Interviewer: The target is a bacterial BrnT family toxin: MARARFEWDSKKDEGNPEKHGVSFARAQFAFADPHRVIAEDIQHSSDERRHYCFGWVDGGILTVRFTFRNDVIRIFGAGYWRKGRRIYERENKIHRRASRRPQGYS

The starting nanobody, numbered sequentially along its chain, is: EVQLLESGGGEVQPGGSLRLSCAASRFTVSDSLMGWYRQAPGKQREWVSTISSGGDTLYAESVKGRFTISRDNAKNTLYLQMSSLRAEDTAVYYCAKLWLGYPGGRLRFSDYWGQGTLVTVKP

This is the structural model for those sequences.
Amino acid sequence: MARARFEWDSKKDEGNPEKHGVSFARAQFAFADPHRVIAEDIQHSSDERRHYCFGWVDGGILTVRFTFRNDVIRIFGAGYWRKGRRIYERENKIHRRASRRPQGYS
Amino acid sequence: EVQLLESGGGEVQPGGSLRLSCAASRFTVSDSLMGWYRQAPGKQREWVSTISSGGDTLYAESVKGRFTISRDNAKNTLYLQMSSLRAEDTAVYYCAKLWLGYPGGRLRFSDYWGQGTLVTVKP
Repeated sequence: MARARFEWDSKKDEGNPEKHGVSFARAQFAFADPHRVIAEDIQHSSDERRHYCFGWVDGGILTVRFTFRNDVIRIFGAGYWRKGRRIYERENKIHRRASRRPQGYS
Repeated sequence: EVQLLESGGGEVQPGGSLRLSCAASRFTVSDSLMGWYRQAPGKQREWVSTISSGGDTLYAESVKGRFTISRDNAKNTLYLQMSSLRAEDTAVYYCAKLWLGYPGGRLRFSDYWGQGTLVTVKP
């Protein structure tokens, strides 16, 4: 049975909060959003399959970039990016004004 | 197939407390991202709290400061300690585990859910 274990490069994680406002430890919680959206990054999956998870964390829709191998989610990027927010809202059919609710709402 | 069994629900007065349990089998709770969710009648299921395999926790704003997620690795059990309960906390509570795999060569995410335990906070 596959497990949802998380890992990441600690050096990349150290810089991510200052660049993008979120740690990778925090980013794993996007996967807990029951309305999360998972997509493959087809353009960048030539050598290793790369994916996005779009989910609510800390009052915003977070984009998490990850790979999945050997039953492990490896996070290599995370940020509150406008394109990811638009994808999440479109897939969940959310009107933009309604999407400003606190963490834990669809 | 993994199995999750919620228990500990019941009726309680406003301001009261309950502890929910989620007994897990066929996986180790400390190896997974585990969460509590709830669904009130006529509403969508909403996220309540999550604990990571590393022990980091996150809570919905509506329960922060009142609910505590925890686990007991020896009993392979996830808990939700609820206090200062309010009428709006009335719901069926579910625990869930994230599953990932490559069935048919595509990454698929799903959640394994228990059958739920009813919490009723009397008005």

Designer: All structures and outcomes here are computed, not measured.

Interviewer: What do L58A and S110F do to the binder?

Designer: Computed binding goes up, and this design becomes the parent sequence. In CDR2, the smaller A58 still rests on target F29, while neighbouring T57 gains a backbone hydrogen bond to target R26, perhaps by approaching more closely. In CDR3, S110 only grazes target R36, and F110 finds no steady partner.

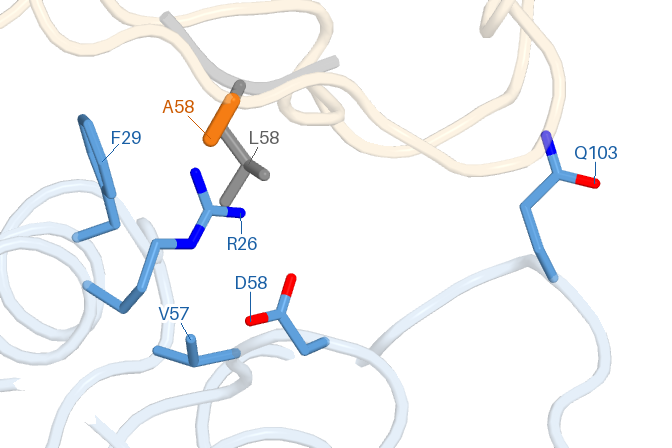
L58A is shown near target R26 and F29, with the old side chain gray, the new one orange and target residues blue. Each close-up shows one of several predicted models, with close polar atoms joined by dashes; a bond that most other predictions lack is treated as absent in the text.

Interviewer: How about S32F with D56K?

Designer: That design scores below the parent sequence. F32 in CDR1 reaches target R3 and A4, where serine barely meets A4. K56 stays against target F29, but its positive charge may suit this arginine-rich target poorly.

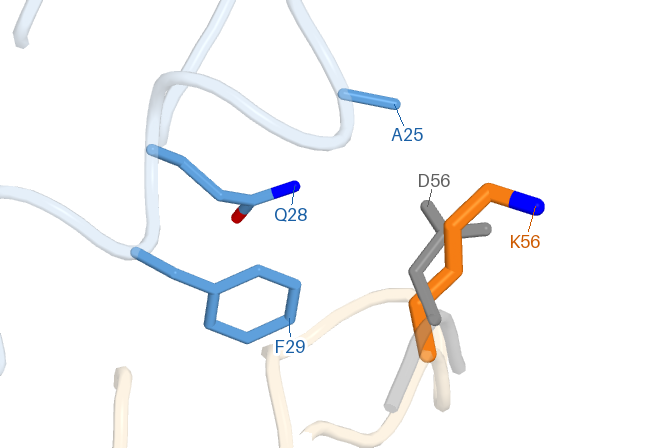
D56K is shown with target A25, Q28 and F29.

Interviewer: And L98F with F109G, both in CDR3?

Designer: Computed binding rises sharply, so both are kept. L98 only brushes the target, whereas F98 packs against its A32 and P34. G109 gives up phenylalanine's packing with target F31, I38 and F66. The pose shifts, with binder L100 reaching target F31 and binder D56 hydrogen-bonding to target Q28. Relocating the bulk may let the loop settle better.

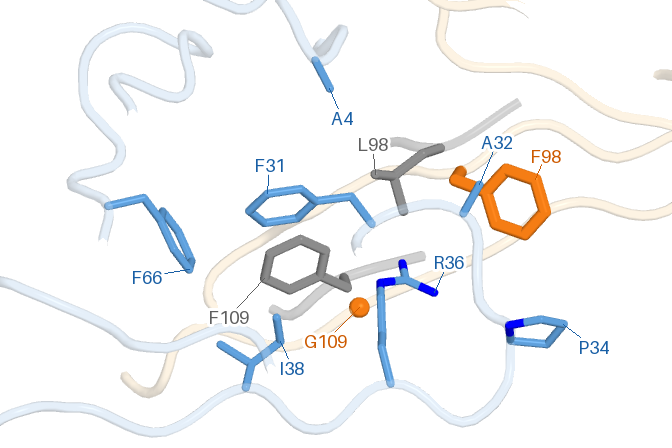
F109G and L98F appear among target F31, A32, P34 and I38.

Interviewer: What happens with T50G and L100F?

Designer: They are predicted to be advantageous and join the parent sequence. G50 in CDR2 largely lets go of target F29, which binder L33 now reaches. F100 occupies leucine's hydrophobic patch of target F31, I38, F68 and I73, trading F66 for R36. Either the freed space or the broader ring could be responsible.

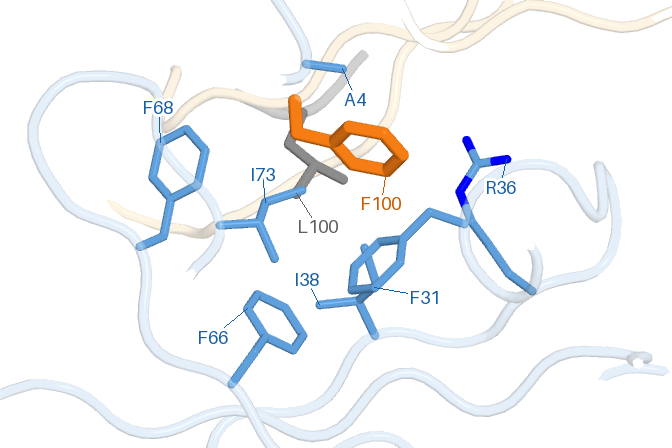
L100F is shown with target F31, R36, I38, F68 and I73.

Interviewer: Suppose we combine G35S and A58L?

Designer: Computed binding goes down. S35 in CDR1 grazes target A32, where glycine has no steady contact, and L58 meets target R26 and F29 just as alanine does. The added bulk seems to offer little, and binder F98 loses target A32.

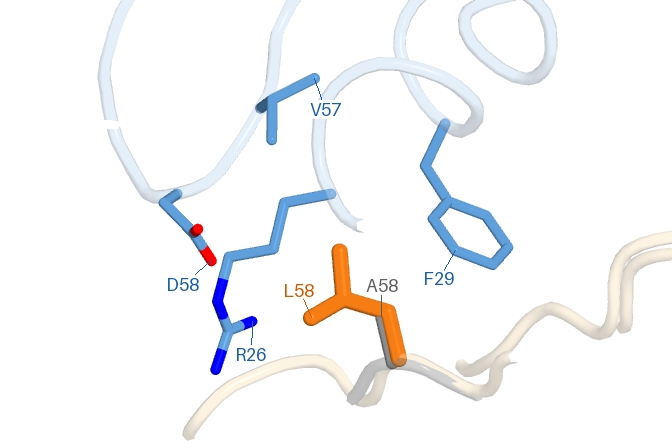
A58L appears beside target R26 and F29.

Interviewer: What about D56R and A58G?

Designer: The pair is predicted to be harmful. R56 loses aspartate's hydrogen bond to target Q28, and G58 scarcely reaches target R26 and F29, which alanine covers. Both edits loosen CDR2 contacts, so either may contribute.

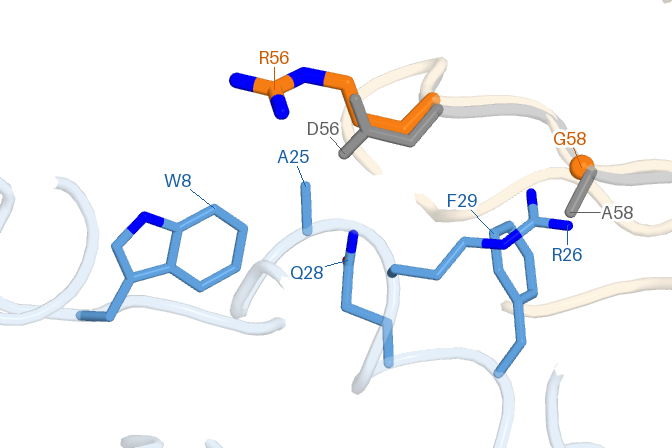
D56R and A58G are shown with target R26, Q28 and F29.

Interviewer: How do D56N and F98Y fare?

Designer: They score far below the parent sequence. N56 loses the bond to target Q28 despite its similar size. Y98 leaves target A32 for A4, F31 and R36, hydrogen-bonding to the arginine. Accommodating the hydroxyl may displace the ring, though its effect isn't isolated.

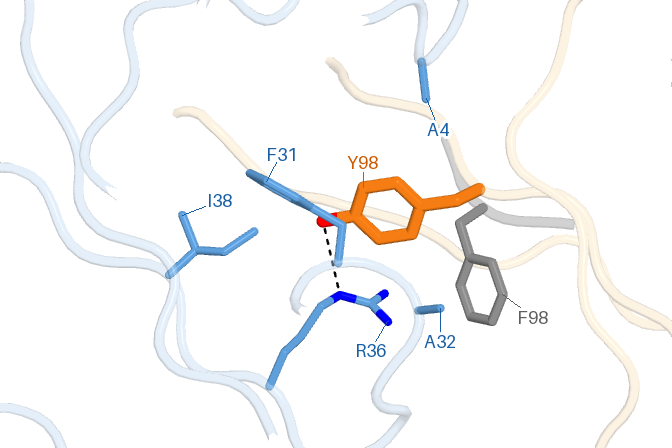
F98Y appears with target A4, F31, A32 and R36.

Interviewer: And L33V with A58L?

Designer: Computed binding drops steeply. In CDR1, L33 nestles among target F6, F29, F31 and A32. The shorter valine picks up Q28 but misses F31 and A32, probably underfilling the site. L58 keeps alanine's partners, yet may share the cost.

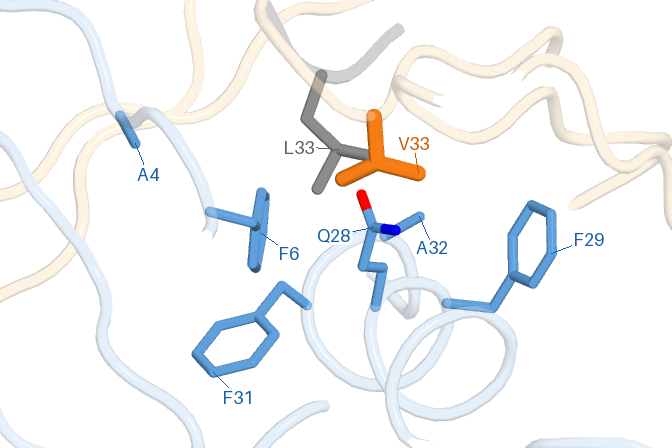
L33V is shown among target F6, Q28, F29, F31 and A32.

Interviewer: What comes of D56S and F100M?

Designer: This design scores below the parent sequence. S56 lies against target F29 instead of bonding to Q28. M100 keeps target I38, F68 and I73 and adds F66, but loses F31 and R36. A flexible chain may cover that side less well than a ring.

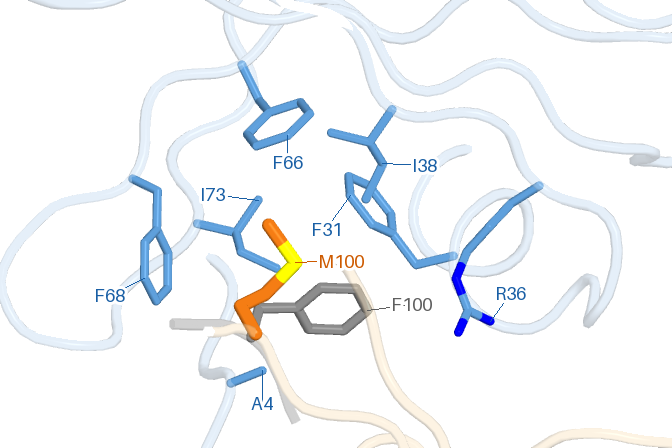
F100M appears with target F31, R36, I38, F66 and F68.

Interviewer: What if the edits are L33N and F110W?

Designer: They are predicted to be very damaging. N33 exchanges leucine's hydrophobic packing for a hydrogen bond to the backbone of target A4. W110, like phenylalanine, only skims target R36, so the polar residue at 33 is the likelier cause.

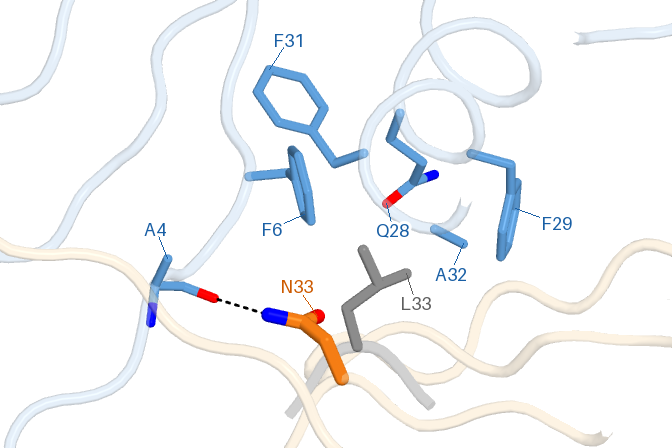
L33N is shown with target A4, F6, F29 and F31.

Interviewer: How about W99Y with F100L?

Designer: They are predicted to be harmless but bring no gain, so the parent sequence stays. Y99 lies against target A2 as tryptophan does. L100 keeps target F68 and I73 while losing F31, R36 and I38, which suggests the ring's wider reach is dispensable.

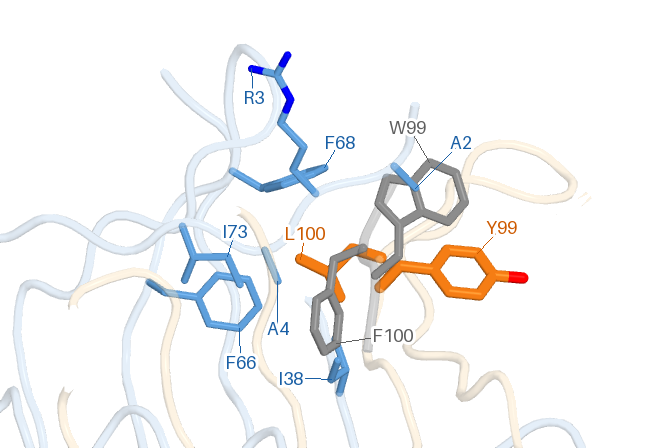
F100L and W99Y appear with target A2, I38, F68 and I73.

Interviewer: And G50E with D111Q?

Designer: Computed binding falls a long way. E50 presses a charge against nonpolar target F29 and A32, where glycine leaves room. In CDR3, Q111 replaces aspartate's salt bridge to target R36 with hydrogen bonds to R36 and the A32 backbone. Burying one charge and unpairing another could both be costly.

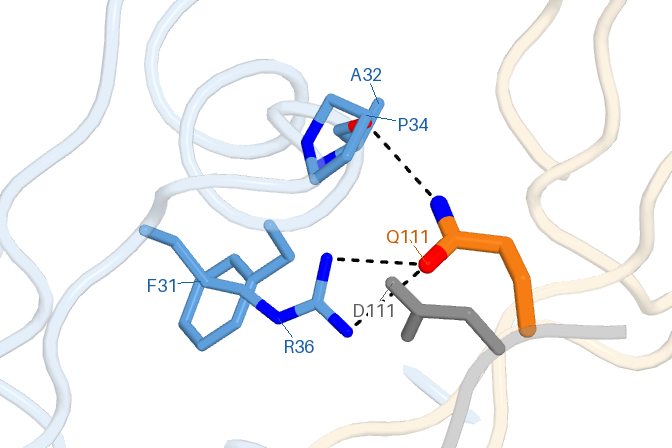
D111Q is shown near target A32 and R36.

Interviewer: What do D31Y and S52N give?

Designer: A design that scores below the parent sequence. Binder D31 lies against target R3 and shares a backbone hydrogen bond with A4, while Y31 holds neither. N52 swaps serine's bond to target Q28 for one to the A25 backbone, plus packing against Q28 and F29. Those gains apparently don't cover the losses.

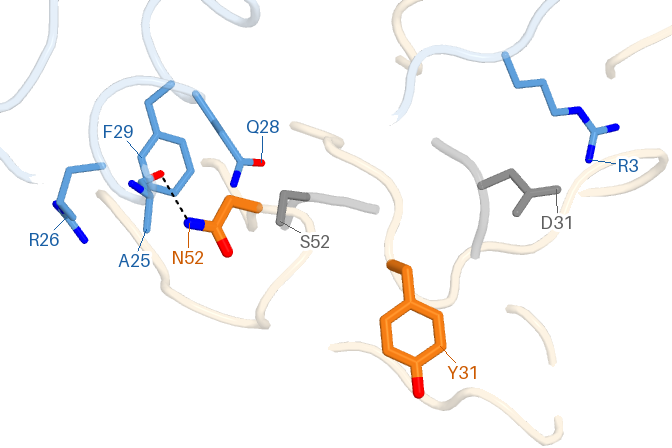
S52N and D31Y appear with target R3, A25, Q28 and F29.

Interviewer: Suppose G50T and F98L restore two starting residues?

Designer: That is predicted to be strongly harmful. T50 moves against target F29 and A32, and binder L33 loses F29, possibly through crowding. L98 makes only glancing contacts in place of phenylalanine's hold on target A32.

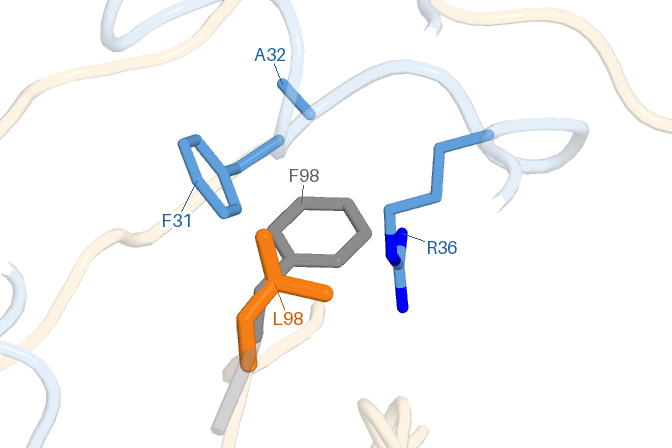
F98L is shown with target F31, A32 and R36.

Interviewer: What about Y102E and D111Y?

Designer: The design scores far below the parent sequence. In CDR3, Y102 lies against target R49, H51 and F68 and hydrogen-bonds to H51, whereas E102 offers only a salt bridge to R49. Y111 hydrogen-bonds to target R36 and the A32 backbone but cannot pair charges as aspartate does. The pose also shifts, making the causes hard to separate.

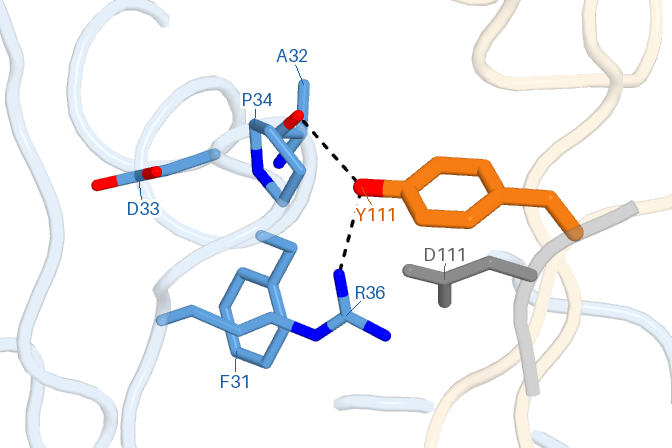
D111Y appears beside target A32, P34 and R36.

Interviewer: And G50L with W99I?

Designer: Computed binding goes down. L50 adds packing against target F29 and A32, and I99 keeps tryptophan's contact with target A2. These contacts don't readily explain the decline, although every larger residue tried at 50 accompanies a lower ranking than glycine.

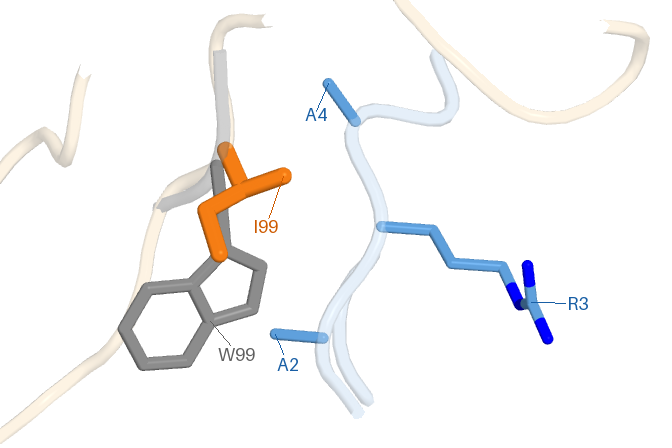
W99I is shown with target A2, R3 and A4.

Interviewer: Which design is best overall?

Designer: The one carrying T50G, L58A, L98F, L100F, F109G and S110F, whose computed binding is far above the start's: EVQLLESGGGEVQPGGSLRLSCAASRFTVSDSLMGWYRQAPGKQREWVSGISSGGDTAYAESVKGRFTISRDNAKNTLYLQMSSLRAEDTAVYYCAKFWFGYPGGRLRGFDYWGQGTLVTVKP

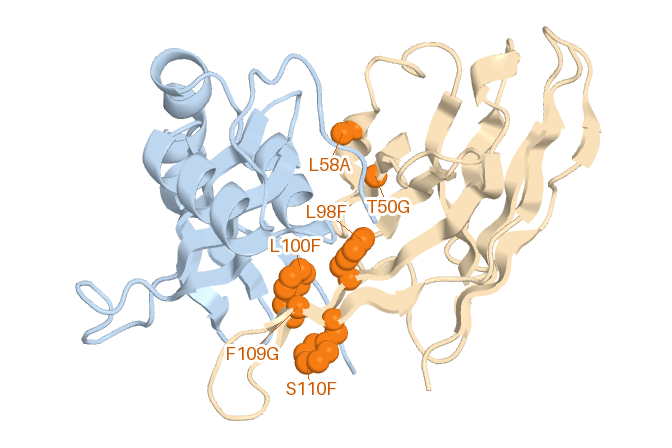
The whole complex shows the target in pale blue and the binder in pale orange, with side chains that differ from the start as orange spheres.

Interviewer: What does this target want from a binder?

Designer: The predictions favor hydrophobic side chains that fit its nonpolar face: binder L33 among target F6, F29, F31 and A32, binder F98 on target A32, and phenylalanine or leucine at 100 against target F68 and I73. Around these, they favor binder D111 paired with target R36, binder S52 and D56 bonded to target Q28, binder D31 beside target R3, and binder Y102 on target H51.

They also favor staying small, with glycine at binder positions 50 and 109 and alanine at 58. They disfavor a shorter or polar residue at 33, leucine or tyrosine at 98, and replacing the aspartates at 56 and 111. Because the edits come in pairs, each single-position preference remains an inference.